# Fitting a helical minibinder to a DUF1934 protein

The site on this DUF1934 domain-containing protein from Catonella poses a mixed chemical problem. Its strands carry aromatic and aliphatic side chains, bordered by acidic residues and exposed backbone. A binder has to cover the greasy surface without burying polar groups that lack partners. All structures and binding effects described here were inferred by computation, not observed in experiments.

Target sequence: MNKNVKVSLSSYQKTDSGAEEIKVSAPGTYSLINGRHFVKYNEKTDDGKENKVLLKFEEKLLEMTKSGEAASTLVFEEGIKTEGSYRTPFGAFIITTDTKKLDVKIGKKNIFINLEYKLAIDGEFVADCKIYIELMF

Starting 70-residue binder: GITKEEVERYAYIFDFVPSDPILGFPIDVYLMRIVRKDMEEVEDRDPEIYRELKELYEKLREEYERRQNR

Folding the sequences together gives this model.
Amino acid sequence: MNKNVKVSLSSYQKTDSGAEEIKVSAPGTYSLINGRHFVKYNEKTDDGKENKVLLKFEEKLLEMTKSGEAASTLVFEEGIKTEGSYRTPFGAFIITTDTKKLDVKIGKKNIFINLEYKLAIDGEFVADCKIYIELMF
Amino acid sequence: GITKEEVERYAYIFDFVPSDPILGFPIDVYLMRIVRKDMEEVEDRDPEIYRELKELYEKLREEYERRQNR
Repeated sequence: MNKNVKVSLSSYQKTDSGAEEIKVSAPGTYSLINGRHFVKYNEKTDDGKENKVLLKFEEKLLEMTKSGEAASTLVFEEGIKTEGSYRTPFGAFIITTDTKKLDVKIGKKNIFINLEYKLAIDGEFVADCKIYIELMF
Repeated sequence: GITKEEVERYAYIFDFVPSDPILGFPIDVYLMRIVRKDMEEVEDRDPEIYRELKELYEKLREEYERRQNR
């Protein structure tokens, strides 16, 4: 059964030319099915459009799928380089994530997710990244 | 060589890319790198393509600076 959840995500990205931190907060829904956690929420962008986000995760694996005018799939598996994508009508990028840490802490009324990874685009290293997600029930 | 179609594709991707909290900034940085590299390759060889790439680079740099000052 679906539960209401508040999603709070912070994303920190450091490149050789600068760094950025972005925070997102949104209502969403949560389910637990056969040991896998599913979270759905809508993510607003600066231009007022929305992406639909699906998070699927377990202790050592997280997949983030976004759909909207652009589509992306990112897979994070601790200790492993995984390949995802970012697609637009005019072309796609191959996104490689080299996941250094994926820590999932399940509390009484919260779930905390801590991700650290290296990001490459079309084979070129671009950024050291951290994502912190809090799910509040 | 670098074509007008490739420059237009970069420009459209830049205009199309939403402010994605995970991929937006890294893609902008990546685009700046490839546009700058392409400018260096054509600077003395194709003035029209160089000019178009320079205009695109300035747009990307303006967005980057906007994000850094936010």

The starting design, the first lead, met the target with three helices and nearby loops. Each mutant was made from the current lead and compared with it. All substitutions are in the binder.

## Tyr12Met, Ile13Val and Pro26Val

Together, Tyr12Met, Ile13Val and Pro26Val left the ranking about level, and none was kept. Met12 and Val13, in helix 1, still touched target Phe90. Val26, in helix 2, retained proline's partners and also reached target Ile121 and Val126, while binder Pro21 lost a backbone hydrogen bond to target Gln13.

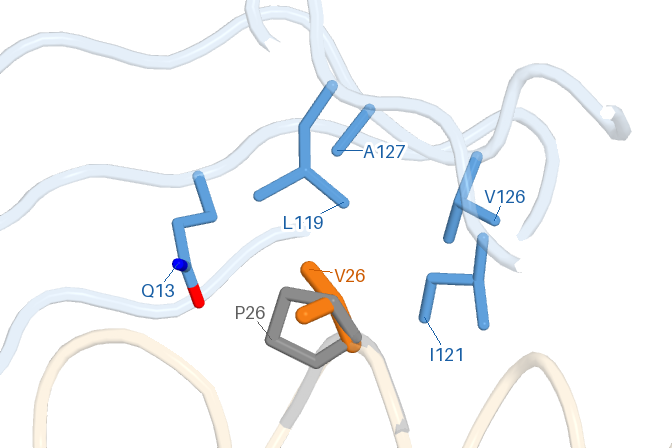
Pro26Val near target Gln13, Leu119, Ile121 and Val126, with the old side chain gray, the new one orange and target residues blue. These views use one predicted model apiece and draw its polar contacts as dashes; only those that persist from model to model count as bonds in the text.

## Arg67Gln

Arg67Gln made no appreciable difference, so the lead stayed. The neutral glutamine in helix 3 gave up a salt bridge to target Glu20, and binder Arg70 lost its own. These ion pairs may have been worth little, as is common where water competes.

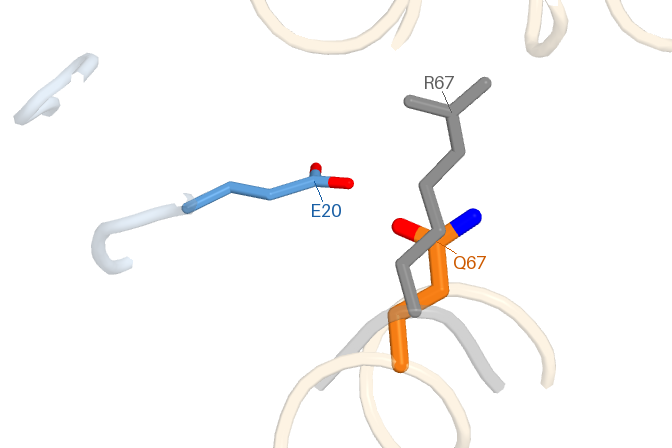
Arg67Gln beside target Glu20.

## Ile13Thr, Pro21His and Tyr64Asn

The mutant with Ile13Thr, Pro21His and Tyr64Asn ranked far worse and was dropped. It had no reliable modelled placement, so new contacts could not be read. In the lead, Ile13 had touched target Phe90 and Phe93, loop residue Pro21 had lain against target Ile22, Val24 and Glu43, and Tyr64 had met target Ser17. Any of these changes could have contributed.

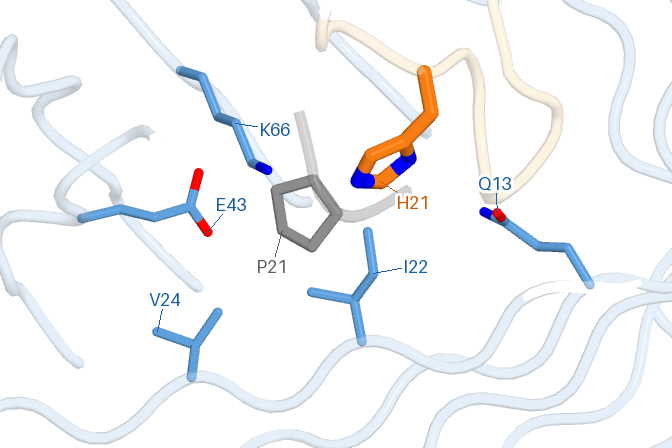
Pro21His, overlaid on the earlier pose, near target Gln13, Ile22, Val24 and Glu43.

## Tyr12Lys

Tyr12Lys was favored by the calculation and became the current lead. Lysine leaned on target Phe90 as tyrosine had, plausibly through its hydrocarbon stem, and its charge may have suited an acidic target. Binder Tyr64 gained a hydrogen bond to the backbone of target Gly18, but that bond had also appeared in mutants that ranked level, so the contacts did not explain the gain.

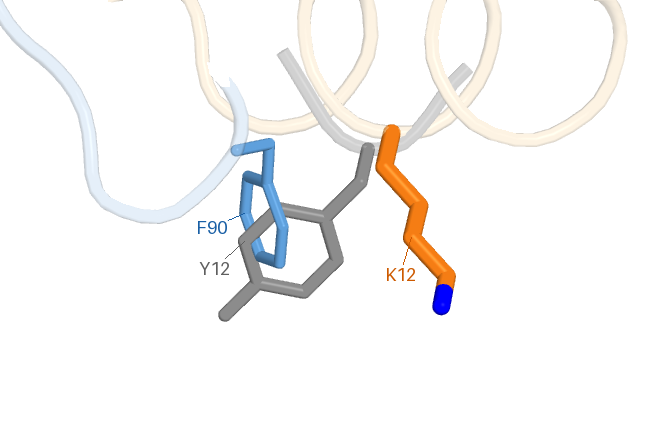
Tyr12Lys beside target Phe90.

## Ile2Val, Leu23Met and Ile27Met

Combining Ile2Val, Leu23Met and Ile27Met gave a much worse ranking, and the set was discarded. The model found no trustworthy binding arrangement. Ile2 had made no lasting target contact, whereas Leu23 and Ile27, in helix 2, had flanked target Tyr86. Two flexible methionines may have fitted this hydrophobic surface poorly, though no substitution was isolated.

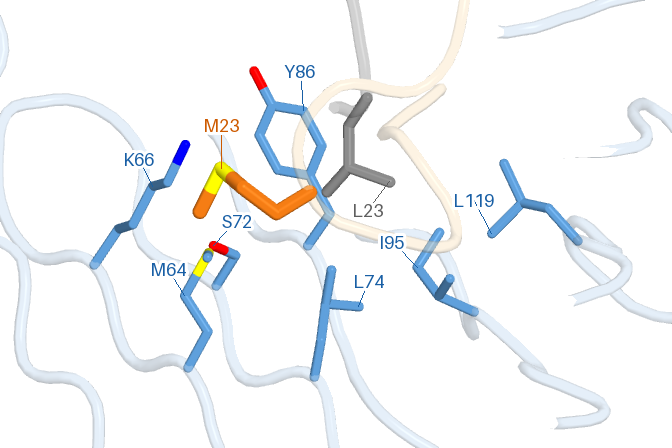
Leu23Met, overlaid on the earlier pose, near target Leu74, Tyr86 and Ile95.

## Phe16Val, Ser19Lys and Tyr64His

With Phe16Val, Ser19Lys and Tyr64His, the modelled interaction got stronger, and all three were carried forward. Phe16 had spread from target Glu69 to Phe90. Valine kept only Phe90, while binder Val17 gained target Thr88 and Phe90. Lys19 brought positive charge alongside target Asp46, and His64 added a hydrogen bond to the side chain of target Ser17. Helix 1 may have settled more comfortably, but the credit belonged to the set.

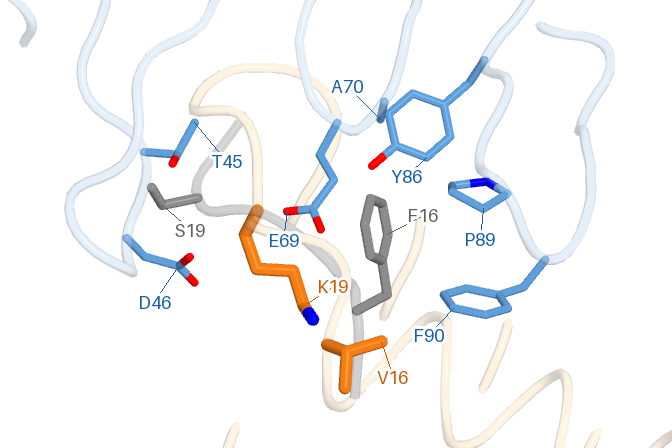
Phe16Val and Ser19Lys near target Asp46, Glu69 and Phe90.

## Leu23Phe, Leu31Thr and Lys37Glu

Leu23Phe, Leu31Thr and Lys37Glu, all in helix 2, were heavily disfavored and left behind. Phe23 reached the same target residues as leucine, Leu74 and Tyr86, and Thr31 only grazed target Phe93, as before. Glu37 placed negative charge near target Glu124. Repulsion was a plausible cause, as was crowding by the new ring.

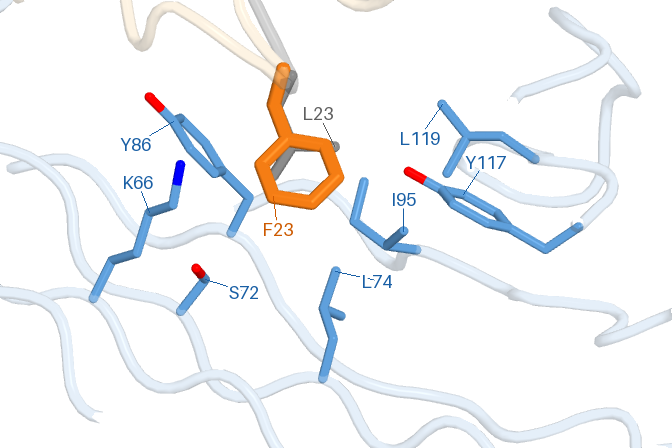
Leu23Phe near target Leu74, Tyr86 and Ile95.

## Pro18His, Ile22Gln and Leu23Met

The mutant carrying Pro18His, Ile22Gln and Leu23Met ranked better and took over as lead. His18 shed proline's contacts with target Thr45, Asp47 and Glu69. Gln22 exchanged hydrophobic contact with target Met64 and Ile131 for a hydrogen bond to target Lys66, which lost its salt bridge to binder Asp20. The amide perhaps suited that buried-surface boundary better. Met23 kept target Tyr86 and traded Leu74 for Leu119. Its presence here showed that Leu23Met was acceptable in at least one setting, despite the earlier result.

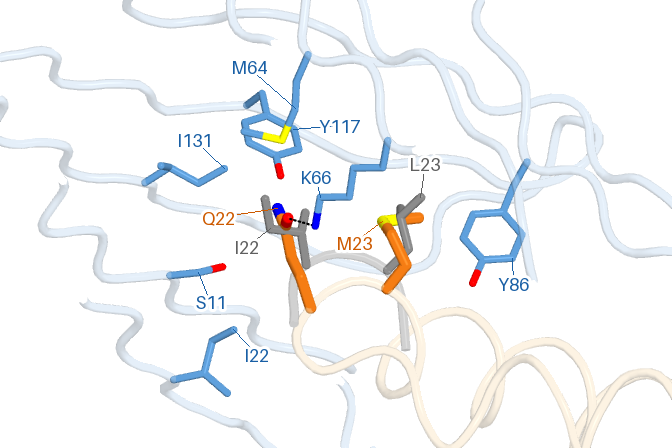
Ile22Gln and Leu23Met near target Met64, Lys66 and Tyr86.

## Phe25Val, Tyr30His and Gln68Ser

Phe25Val, Tyr30His and Gln68Ser weakened the modelled interaction and were not retained. Val25 scarcely reached the target strands around Thr15 and Glu20 that phenylalanine had covered. His30 kept a hydrogen bond to target Asp122 but lost Glu124 and Val126, and Ser68 lost its hold on target Gly18 and Ala19. The smaller side chains probably left too much surface uncovered.

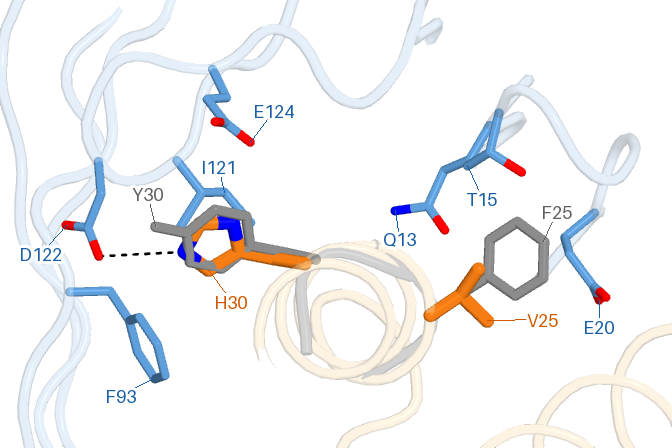
Tyr30His and Phe25Val near target Thr15, Glu20, Phe93 and Ile121.

## Arg70Tyr

The calculation was indifferent to Arg70Tyr, which was not adopted. The terminal residue swapped salt bridges with target Glu20 and Asp46 for contact with target Tyr12 and Ala19. Binder Asn69 gained backbone hydrogen bonds while Gln68 lost one, so gains and losses may have cancelled.

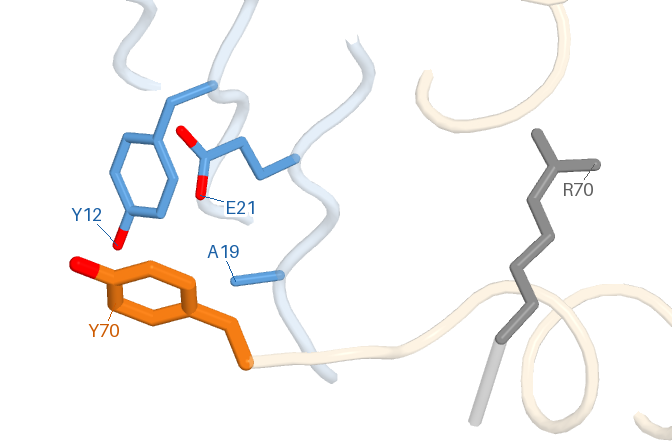
Arg70Tyr near target Tyr12, Ala19 and Glu21, with the old binder overlaid on the new pose.

## Val16Ile, Arg33His and Gln68Tyr

Val16Ile, Arg33His and Gln68Tyr ranked worse, leaving the lead in place. Ile16 added target Pro89, and Tyr68 lost the hydrogen bond to the backbone of target Ala19. Arg33, in helix 2, had bridged target Asp16 and Glu124 and bonded to the Phe125 backbone. The shorter, mostly neutral histidine managed only a hydrogen bond to Glu124, a likely but unproven source of the decline.

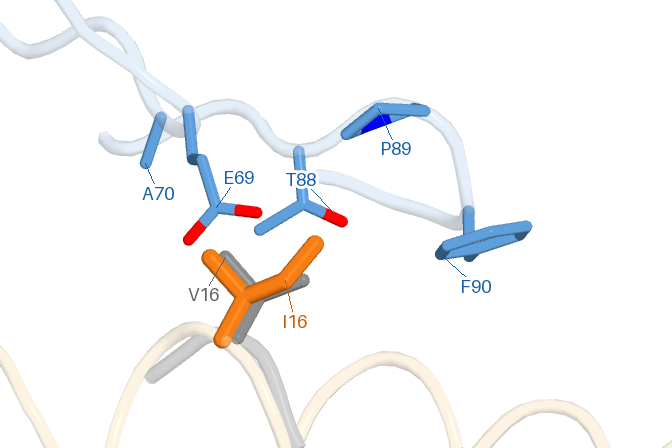
Val16Ile near target Glu69, Thr88, Pro89 and Phe90.

## Val16Ile, Val17Met and Asp20Trp

The calculation disfavored Val16Ile with Val17Met and Asp20Trp, and none was kept. Ile16 traded target Thr88 for Pro89, while Met17 left target Tyr86 for Thr88. Trp20 removed a like-charge encounter with target Glu43 and made broad new contacts, but gave up aspartate's hydrogen bond to Tyr86. Binder Lys19 also lost a salt bridge to target Glu69. The added bulk may have displaced useful interactions.

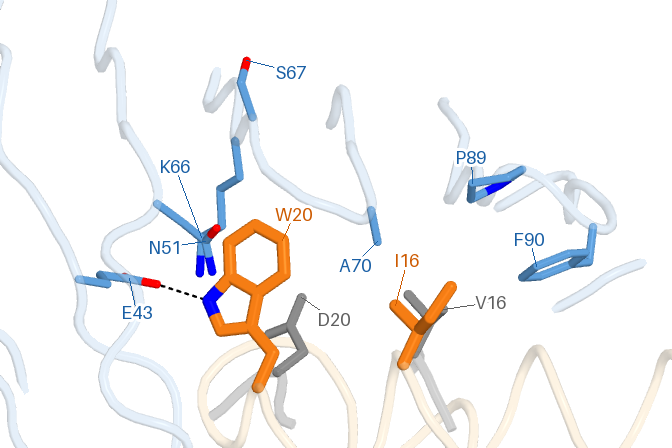
Asp20Trp and Val16Ile near target Glu43, Asn51, Lys66 and Phe90.

## Lys19Val, Pro21Arg and Gln68Ile

Lys19Val, Pro21Arg and Gln68Ile ranked on a par with the lead, which stayed. Val19 lost salt bridges to target Asp47 and Glu69 but preserved the backbone bond to Asp46. Arg21 formed a salt bridge with that aspartate, perhaps compensating. Ile68 still touched target Gly18, without glutamine's hydrogen bond.

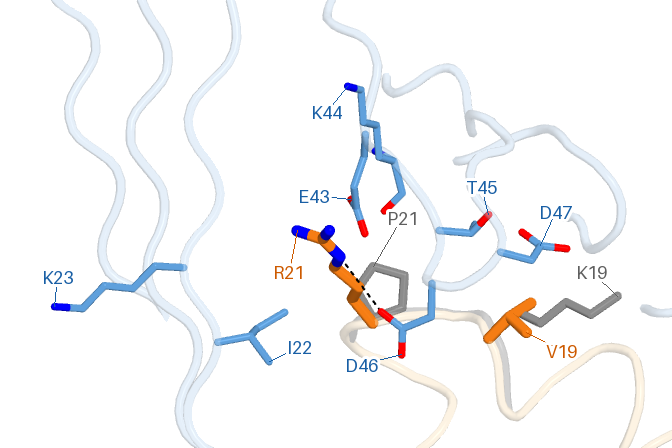
Pro21Arg and Lys19Val near target Glu43, Thr45, Asp46 and Asp47.

## Phe25Leu, Pro47Gly and Gln68Ile

Little changed with Phe25Leu, Pro47Gly and Gln68Ile, and they were set aside. Leu25 still covered target Thr15, Ala19 and Glu20, suggesting that reach mattered more than aromaticity. Position 47 stayed off the interface, and Ile68 again rested on target Gly18.

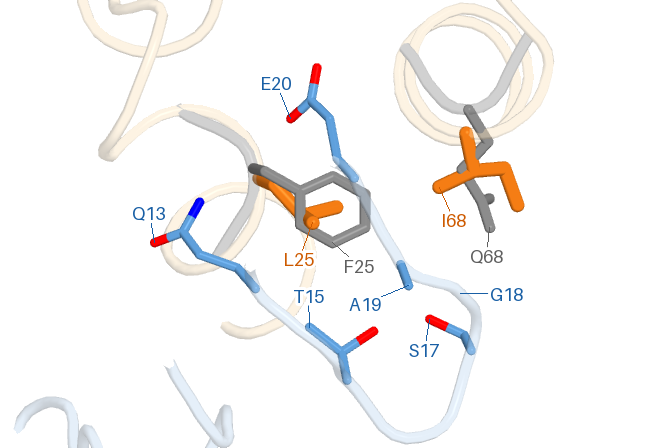
Phe25Leu and Gln68Ile near target Thr15, Gly18, Ala19 and Glu20.

## Arg9Thr

Arg9Thr left the modelled interaction essentially unchanged and was not kept. Arginine, in helix 1, had lain against target Phe90 and bonded to its backbone, whereas threonine only brushed it. Either that contact was dispensable or a new hydrogen bond from binder Gln22 to target Ser11 offset its loss.

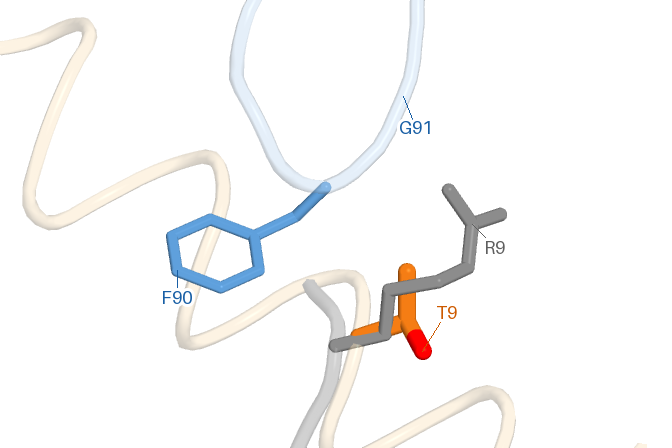
Arg9Thr beside target Phe90 and Gly91.

## Met23Ile, Tyr30Leu and Arg67Val

Met23Ile, Tyr30Leu and Arg67Val ranked worse and were discarded. Ile23 no longer reached target Leu119, Leu30 lost target Val126 and the hydrogen bond to Asp122, and Val67 could form no salt bridges. Since removing the charge at 67 had earlier been tolerated, the helix 2 substitutions were the likelier causes.

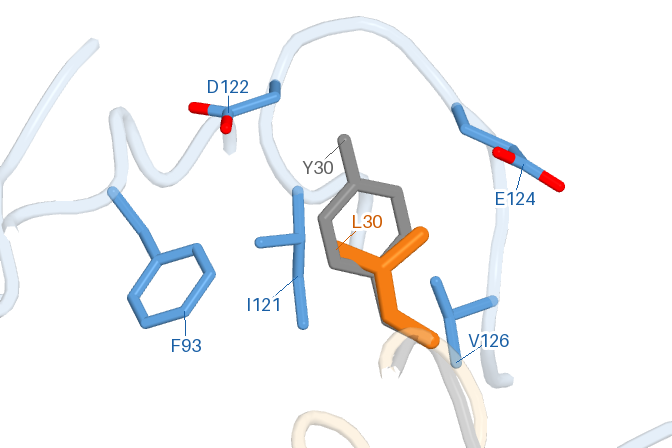
Tyr30Leu near target Phe93, Ile121, Asp122 and Val126.

## What this target asks of a binder

The best design carried Tyr12Lys, Phe16Val, Pro18His, Ser19Lys, Ile22Gln, Leu23Met and Tyr64His. It ranked far better than the start, with a confidently predicted interface.

Final sequence: GITKEEVERYAKIFDVVHKDPQMGFPIDVYLMRIVRKDMEEVEDRDPEIYRELKELYEKLREEHERRQNR

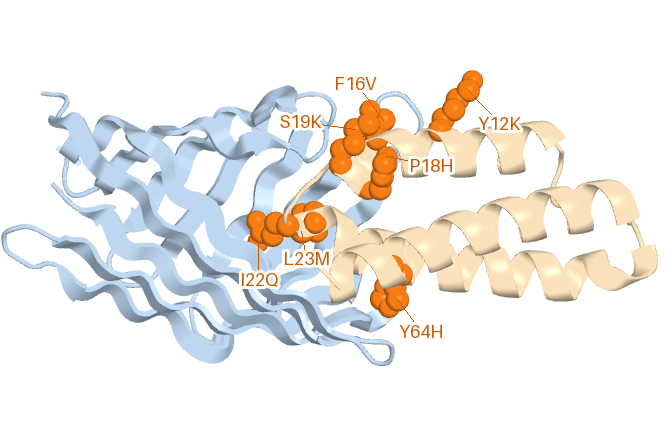
The final complex, with the target pale blue, the binder pale orange and side chains that differ from the start as orange spheres.

The predictions favor a hydrophobic center, with binder Ile13, Val16 and Val17 against target Tyr86 to Phe93, and Met23 and Ile27 beside Tyr86. Binder position 25 appears to need the reach of phenylalanine or leucine, and position 30 suits tyrosine, which combines a broad ring with a hydrogen-bonding tip. Around this center, the favored binder has Lys12 by target Phe90, Gln22 toward Lys66, His64 at Ser17, and positive charge at 19 and 33 facing acidic loops. The arginines at 9, 67 and 70 each proved replaceable in the calculation.

The predictions argue against shrinking positions 25, 30 or 33 substantially, crowding 16, 17 and 20, or placing an acid near target Glu124. These cautions all came from combined substitutions, so they are less certain for any single position.